The target is a GyrI-like domain-containing protein from an unclassified Bradyrhizobium.

Target sequence: MTPPTSLDAPRFEARPRHIIAGFRNSYAFTDDRFKQGIGAQWQRLGPMIGRIPHQVGAVAFGVCFDMFGAAIRFNYIAGVEVAAADVLPAGFSAVTIPPCRWAVFAHRMHATQFNETMTAILNGWLPGSGYDIAIGNGAPDLVERYSDAFDPATGMGGMELWLPVRSRS

Starting minibinder: SEEIRRNEAIIKRILRRKVNELKDRGLDREEAKREILKKLRKQLEEEMEEEEDEESEEELEEKLEFLEEILDEVLDEIEENQ

Backbone model:
């Protein structure tokens, strides 16, 4: 593997309830093909961005949730924020993200390498941070945020990893 | 496999949560390890059925051996903190 990932200090944000809508699938870390599946979700979503009912902005989100249990699986939505989920394109699912405090990390590598940023967070930042990952209040496990500075041709720029946190008691 | 290795830190965190959950339910180290490995083997067997490839059995065992190593590290770390 390449040299250890450099990690900037995070910023913190408190965000209200919001809804992400898009294509959902389930994956296991044991299945080496899961990144192909995630890539296919994005290929389906990409042409639709800008034309999704109630779409809020042009920022895209990869939402990982239900990452627990002995089977080491997770659910993933490739989507956009919507103001309401009462009208969705065929095949869409929606997830409601509760109000949370977020630690926000710049992701300075290729879009396929979010696991390296997460590894740096878990091993480098989290132990001494004074925070725990928020568990059990409906928050996702992590969110990938792709701003309009993201360049799909290079897979670079405009990316953040958003981690739900709470103060360690 | 390559994805298990690439996501080792994430996997350790998931497994640590599960070990702690099982110990809170009263399982000892060996009981918790056995329950987790049983579920991991079942997951890998389901994936192998999708491939229909004899090489998959050796791959399954290699993946399980690596996951067991991660799990042993988790179990050791938890005992050190008790």
């Amino acid at each position: 593997m390449t040299p250890p990932t450099s990690l900037d200090a995070p910023r913190f944000e408190a965000r209200p309830r919001h809804i992400i809508a898009g294509f959902r699938n389930s994956y296991a870390f044991t299945d080496d093909r899961f990144k192909q599946g995630i890539g296919a979700q994005w290929q389906r979503l990409g042409p639709m961005i800008g034309r999704i009912p109630h779409q809020v902005g042009a920022v895209a989100f990869g939402v990982c949730f239900d990452m627990f249990g002995a089977a080491i699986r997770f659910n993933y939505i490739a989507g956009v924020e919507v103001a309401a989920a009462d009208v969705l394109p065929a095949g869409f699912s929606a997830v409601t993200i509760p109000p949370c405090r977020w630690a926000v990390f710049a992701h300075r590598m290729h879009a396929t390498q979010f696991n390296e940023t997460m590894t740096a967070i878990l091993n480098g930042w989290l132990p001494g941070s004074g925070y725990d990952i928020a568990i059990g209040n409906g928050a996702p496990d992590l969110v990938e945020r792709y701003s309009d500075a993201f360049d799909p041709a290079t897979g670079m720029g405009g990316m953040e990893l958003w981690l739900p946190v709470r103060s360690r008691s | 496999s390559e994805e298990i290795r690439r996501n080792e830190a994430i996997i350790k965190r998931i497994l640590r949560r599960k070990v702690n959950e099982l110990k809170d339910r009263g399982l000892d180290r060996e009981e918790a390890k056995r329950e987790i490995l049983k579920k991991l083997r079942k997951q890998l067997e389901e994936e192998m059925e999708e491939e229909e490839d004899e090489e998959s059995e050796e791959e399954l065992e290699e993946k399980l051996e690596f996951l067991e190593e991660i799990l042993d590290e988790v179990l050791d770390e938890i005992e050190e903190n008790q």

Every structure and binding outcome here is predicted by computer rather than measured.

Problem: Is it correct to say that the E2Q and L15K variant outperforms the starting design, our baseline, in predicted binding?

Solution: Incorrect; it falls far short. Binder Leu15, in helix 1, rests against target Ile72, while binder Glu2 only grazes target Asp32. After the swaps, no reliable pose emerges. A charge beside the greasy Ile72 is the likelier culprit, though neither swap is tested alone. The baseline stays.

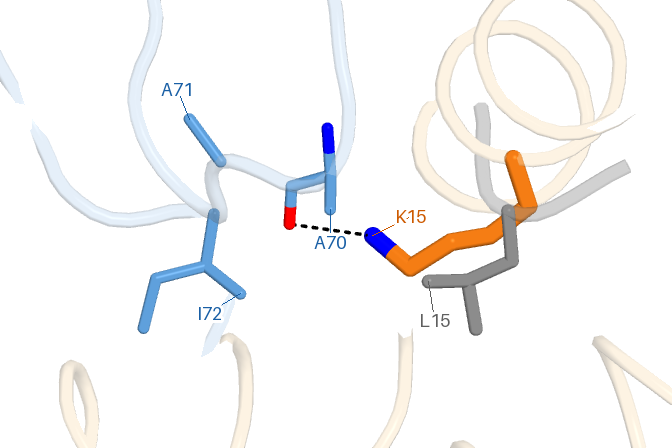
L15K, with the old side chain gray, the new one orange, and target Ala70, Ala71 and Ile72 blue. The close-ups each come from a single predicted structure, whose polar contacts are dashed; the text goes by what most predictions agree on, which may be fewer bonds.

Problem: What is your verdict on N7G with A9Y: a help, a hindrance, or neither for predicted binding?

Solution: A large hindrance. Binder Asn7 lies against target Phe29, a contact glycine loses. Binder Ala9 touches target Thr119, whereas tyrosine reaches Phe114, Met118 and Leu142 and hydrogen-bonds to Glu144. These contacts belong to a different pose, which suggests that the original arrangement cannot accommodate the pair.

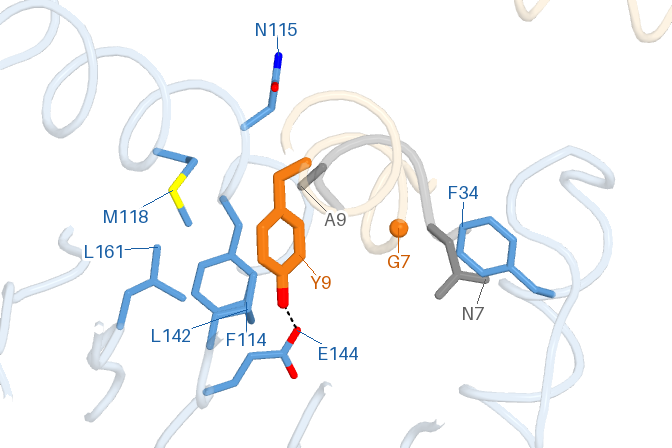
A9Y and N7G near target Phe34, Phe114, Met118 and Glu144, with the old binder laid onto the new pose.

Problem: Is the E3I and R13E variant predicted to bind worse than the baseline?

Solution: Yes, it is worse. Binder Glu3 forms a salt bridge with target Lys35; isoleucine cannot, and sits against Thr30 and Asp32. At binder position 13, glutamate keeps target Leu122 but trades Ile133 for Phe68. Both the lost charge pair and an acid among hydrophobic residues may contribute.

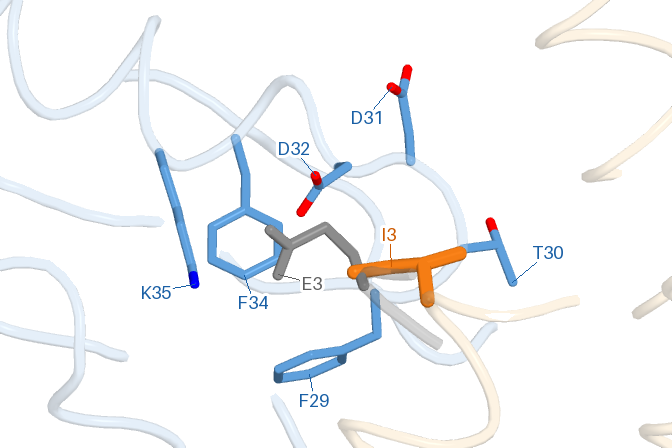
E3I beside target Thr30, Asp32, Phe34 and Lys35.

Problem: Would you expect A9L with L40V to outperform the baseline?

Solution: It is predicted to underperform badly. Binder Ala9 meets target Thr119, and binder Leu40, in helix 2, covers target Ala71 and Ile72. The variant cannot be placed with confidence. Leucine may crowd the first site, while the shorter valine may leave the second underfilled.

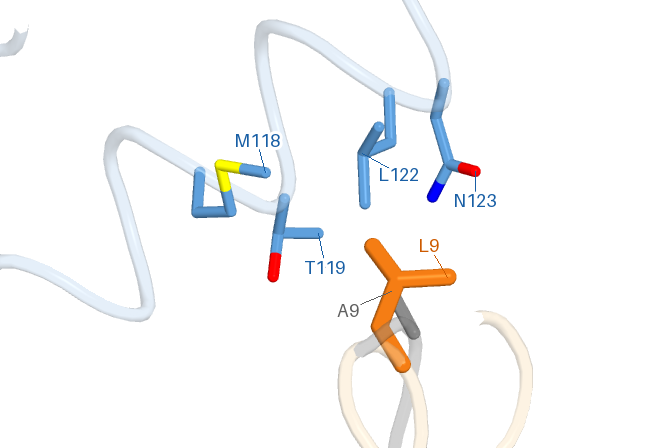
A9L beside target Met118, Thr119, Leu122 and Asn123.

Problem: Are R13M and E47V together a help, a hindrance, or neither?

Solution: A hindrance to predicted binding. Binder Met13 touches target Leu122 and Ile133, just as arginine does. The larger change is in helix 2, where binder Glu47 hydrogen-bonds to target Thr30; valine has no polar group on its side chain and lies against Ala28 and Arg73 instead. Losing that bond is a plausible cost.

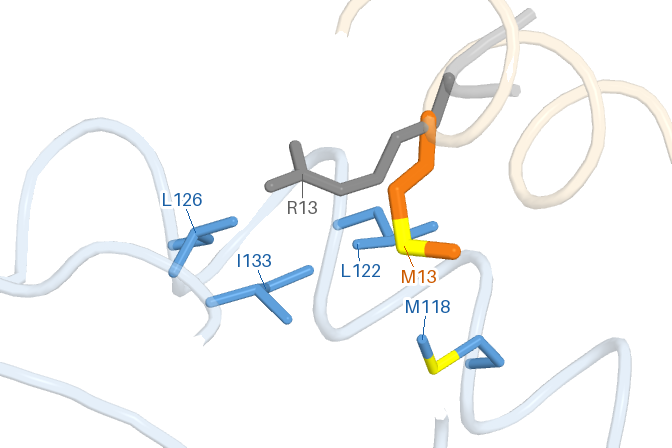
R13M among target Met118, Leu122, Leu126 and Ile133.

Problem: Does E3I with K18E make modelled binding worse than the baseline's?

Solution: Yes, it does. Binder Ile3 again forfeits the salt bridge to target Lys35. Binder Lys18 leans on the target loop at Gly69 and Ala70, but glutamate only skims Phe68 and Ala71. Both variants containing E3I lose ground, which casts suspicion on that swap without isolating it.

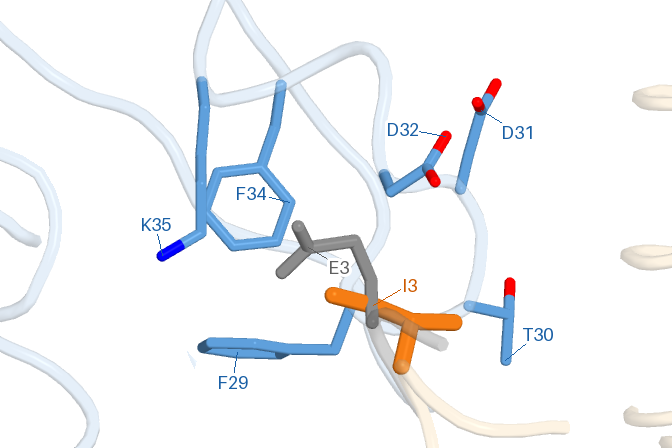
E3I with target Thr30, Asp31, Asp32 and Lys35.

Problem: Is it correct to say that the R6E and R17H variant outperforms the baseline in predicted binding?

Solution: Correct; it does better. Binder Arg6 holds a positive charge near target Lys35. Glutamate turns that repulsion into a salt bridge and keeps the backbone hydrogen bond to target Asn115, although binder Glu3 loses its own bridge to Lys35. Binder His17 gives up arginine's hydrogen bond to the target Met67 backbone, retains Ile135 and adds Phe68. Charge matching is an appealing explanation, but the credit belongs to the pair. Both swaps enter the baseline.

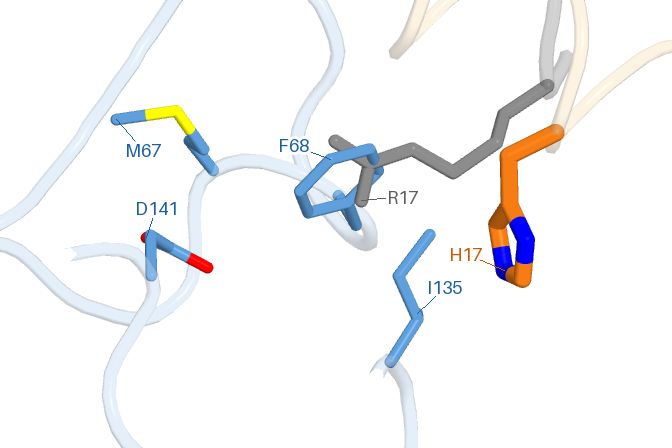
R17H near target Met67, Phe68, Ile135 and Asp141.

Problem: How would you judge I14D with L40Y: help, hindrance, or neither?

Solution: A severe hindrance to predicted binding. Binder Ile14 nestles among target Met67, Phe68 and Ala71, and binder Leu40 touches target Ile72. The variant has no dependable pose. Burying aspartate among nonpolar groups is probably costly, and tyrosine may be too bulky for its site.

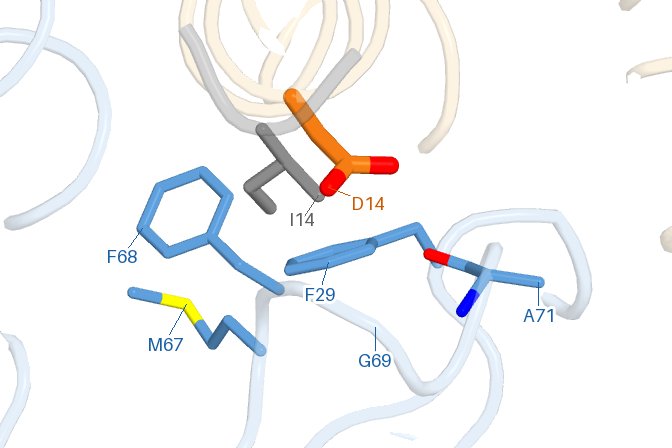
I14D among target Phe29, Met67, Phe68 and Ala71.

Problem: Is the I14N and Q43V variant expected to bind worse than the baseline?

Solution: Yes, far worse. Binder Asn14 hydrogen-bonds to the backbone of target Ala71 but loses isoleucine's contacts with Met67 and Phe68. Binder Val43 touches target Ile72 and Arg73, without glutamine's bond to the Ala70 backbone. The new hydrogen bond apparently cannot repay these losses.

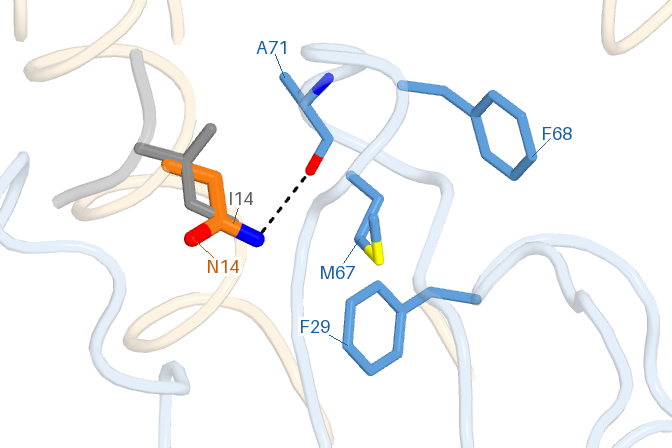
I14N beside target Phe29, Met67, Phe68 and Ala71.

Problem: Can we say that I10F with R13W outperforms the baseline?

Solution: We cannot; predicted binding is much poorer. Binder Ile10 contacts target Phe29, Met67 and Leu122; phenylalanine loses Leu122 and adds Asn115, Met118 and Leu142. Binder Trp13 spreads from target Leu122 onto neighbors including Phe68 and Ile133, but lacks arginine's hydrogen bond to the Leu122 backbone. Such extensive contacts do not readily explain so large a drop.

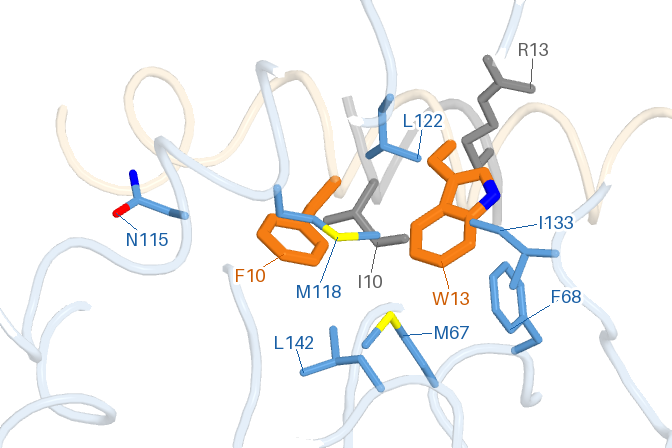
I10F and R13W among target Met67, Phe68, Met118, Leu122 and Ile133.

Problem: Do E6L and E51I help predicted binding, hinder it, or do neither?

Solution: They hinder it greatly. In the baseline, binder Glu6 pairs with target Lys35, and binder Glu51 with target Arg33. Neither replacement can form a salt bridge, and no convincing pose remains. This charged part of the target seems to need polar partners.

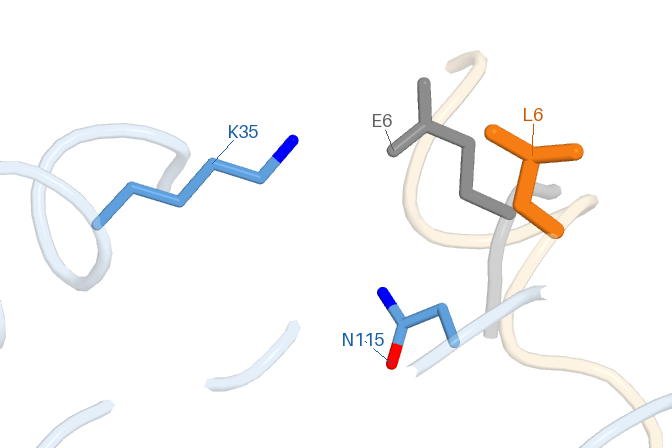
E6L near target Lys35 and Asn115.

Problem: Is the R13H and H17R variant a worse predicted binder than the baseline?

Solution: Yes, it is worse. Binder His13 touches target Leu122 and Ile133 but loses the hydrogen bond to the Leu122 backbone. Binder Arg17 keeps target Phe68 and Ile135 and gains a salt bridge with Asp141, while the bridge from binder Asp53 to target Arg33 disappears. A new charge pair alone is evidently no guarantee of progress.

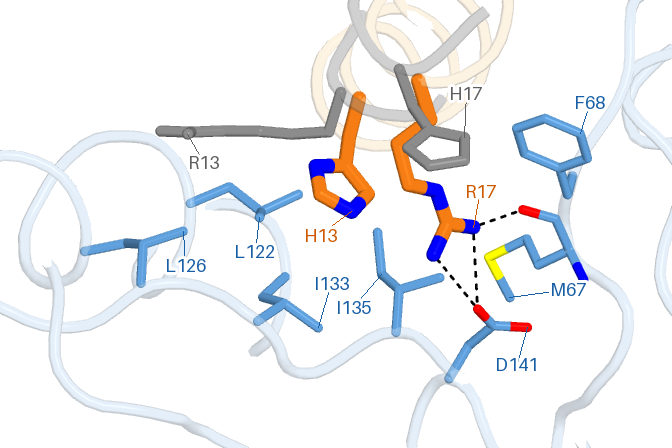
R13H and H17R near target Phe68, Leu122, Ile133, Ile135 and Asp141.

Problem: Is it correct that I14V with E51Q outperforms the baseline?

Solution: Incorrect; predicted binding is on par. Binder Val14 preserves isoleucine's contacts with target Met67, Phe68 and Ala71. Binder Gln51 surrenders the salt bridge to target Arg33, but replaces a repulsion from Asp31 with a hydrogen bond, possibly an even trade. Neither swap is carried forward.

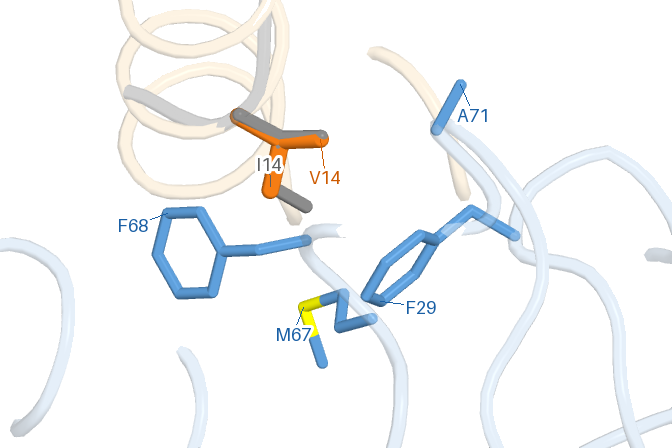
I14V among target Phe29, Met67, Phe68 and Ala71.

Problem: What is your verdict on A9M with I14Y: a help, a hindrance, or neither?

Solution: A major hindrance, by prediction. Binder Ala9 fits against target Thr119 and Leu122, and binder Ile14 against target Met67, Phe68 and Ala71. With both enlarged, no trustworthy pose appears. Crowding is a reasonable guess, since every variant that enlarges Ala9 fares far worse, though always with another swap present.

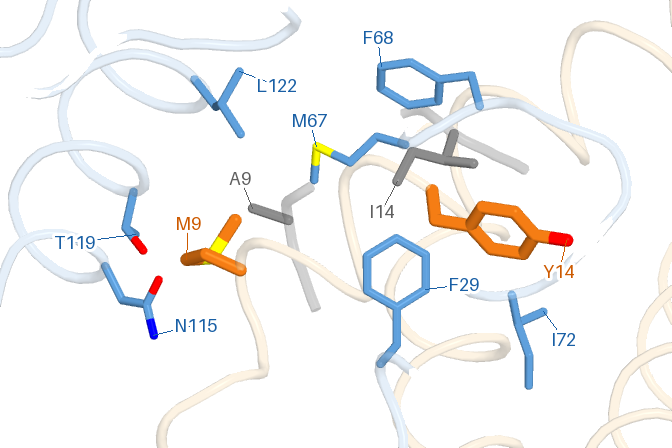
A9M and I14Y near target Phe29, Met67, Phe68, Thr119 and Leu122.

Problem: Is the R13Y and K18N variant predicted to bind worse than the baseline?

Solution: No, it is better. Binder Tyr13 exchanges arginine's hydrogen bond for a broad hydrophobic contact across target Phe68, Leu122, Leu126 and Ile133. Where binder Lys18 now hardly reaches the target loop, asparagine hydrogen-bonds to the backbone at Phe68 and Ala70. A ring on a greasy patch and an amide against backbone could each contribute. Both swaps join the baseline.

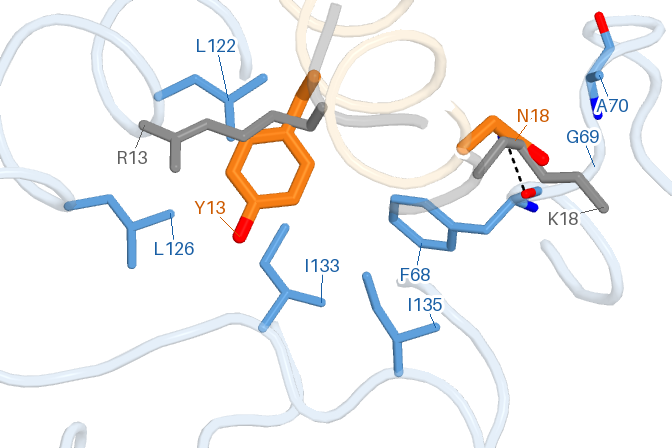
R13Y and K18N with target Phe68, Ala70, Leu122, Leu126 and Ile133.

Problem: Is it fair to say that I14N with E47H outperforms this baseline?

Solution: No; it is predicted to underperform. Binder Asn14 again bonds to the target Ala71 backbone and keeps Phe68, but lets go of Phe29, Met67 and Ile72. Binder His47 hydrogen-bonds to target Asp31 in place of glutamate's partner, Thr30. Lost hydrophobic packing fits the earlier results at position 14, and both swaps are dropped.

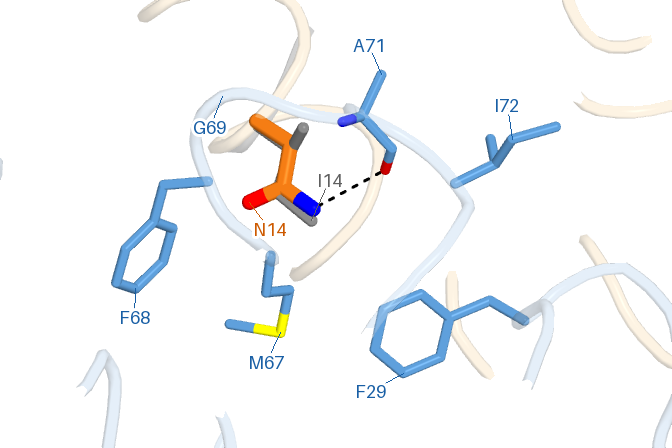
I14N beside target Phe29, Met67, Phe68, Ala71 and Ile72.

The best design carries R6E, R13Y, R17H and K18N. Its interface is modelled with confidence, and it is predicted to bind far better than the start.

Final sequence: SEEIRENEAIIKYILRHNVNELKDRGLDREEAKREILKKLRKQLEEEMEEEEDEESEEELEEKLEFLEEILDEVLDEIEENQ

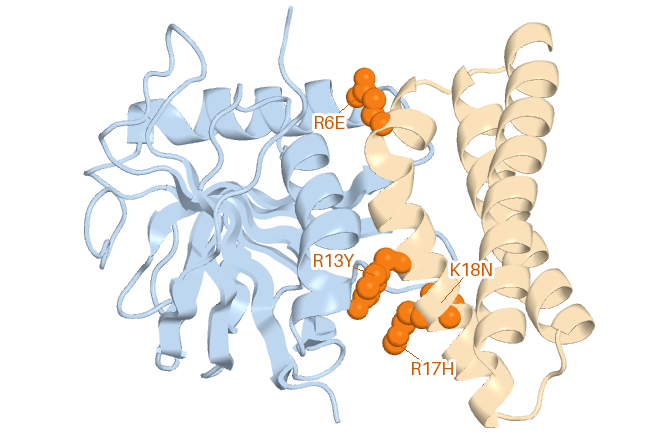
The final complex, with the target pale blue, the binder pale orange, and side chains that differ from the start as orange spheres.

What, then, does this target want? Because the swaps come in pairs, lessons about single positions are inferences. The predictions favor a hydrophobic face on binder helix 1, with Ile10, Ile11 and Ile14 covering target Phe29, Met67, Phe68 and Ile72; valine also appears acceptable at 14. They favor a small binder Ala9 against target Thr119 and Leu122, and binder Tyr13 on the patch around target Leu126, accompanied by binder His17 on target Ile135 and binder Asn18 bonding to the target loop backbone.

Around that core, they favor binder Glu3 and Glu6 facing target Lys35, binder Leu40 on target Ala71 and Ile72, and binder Glu47 bonding to target Thr30. They disfavor bulk at binder position 9, polar or oversized side chains at 14, a positive charge at 15, large rings at 10 and 13 together, and hydrophobic replacements for the glutamates that meet the target's polar edge.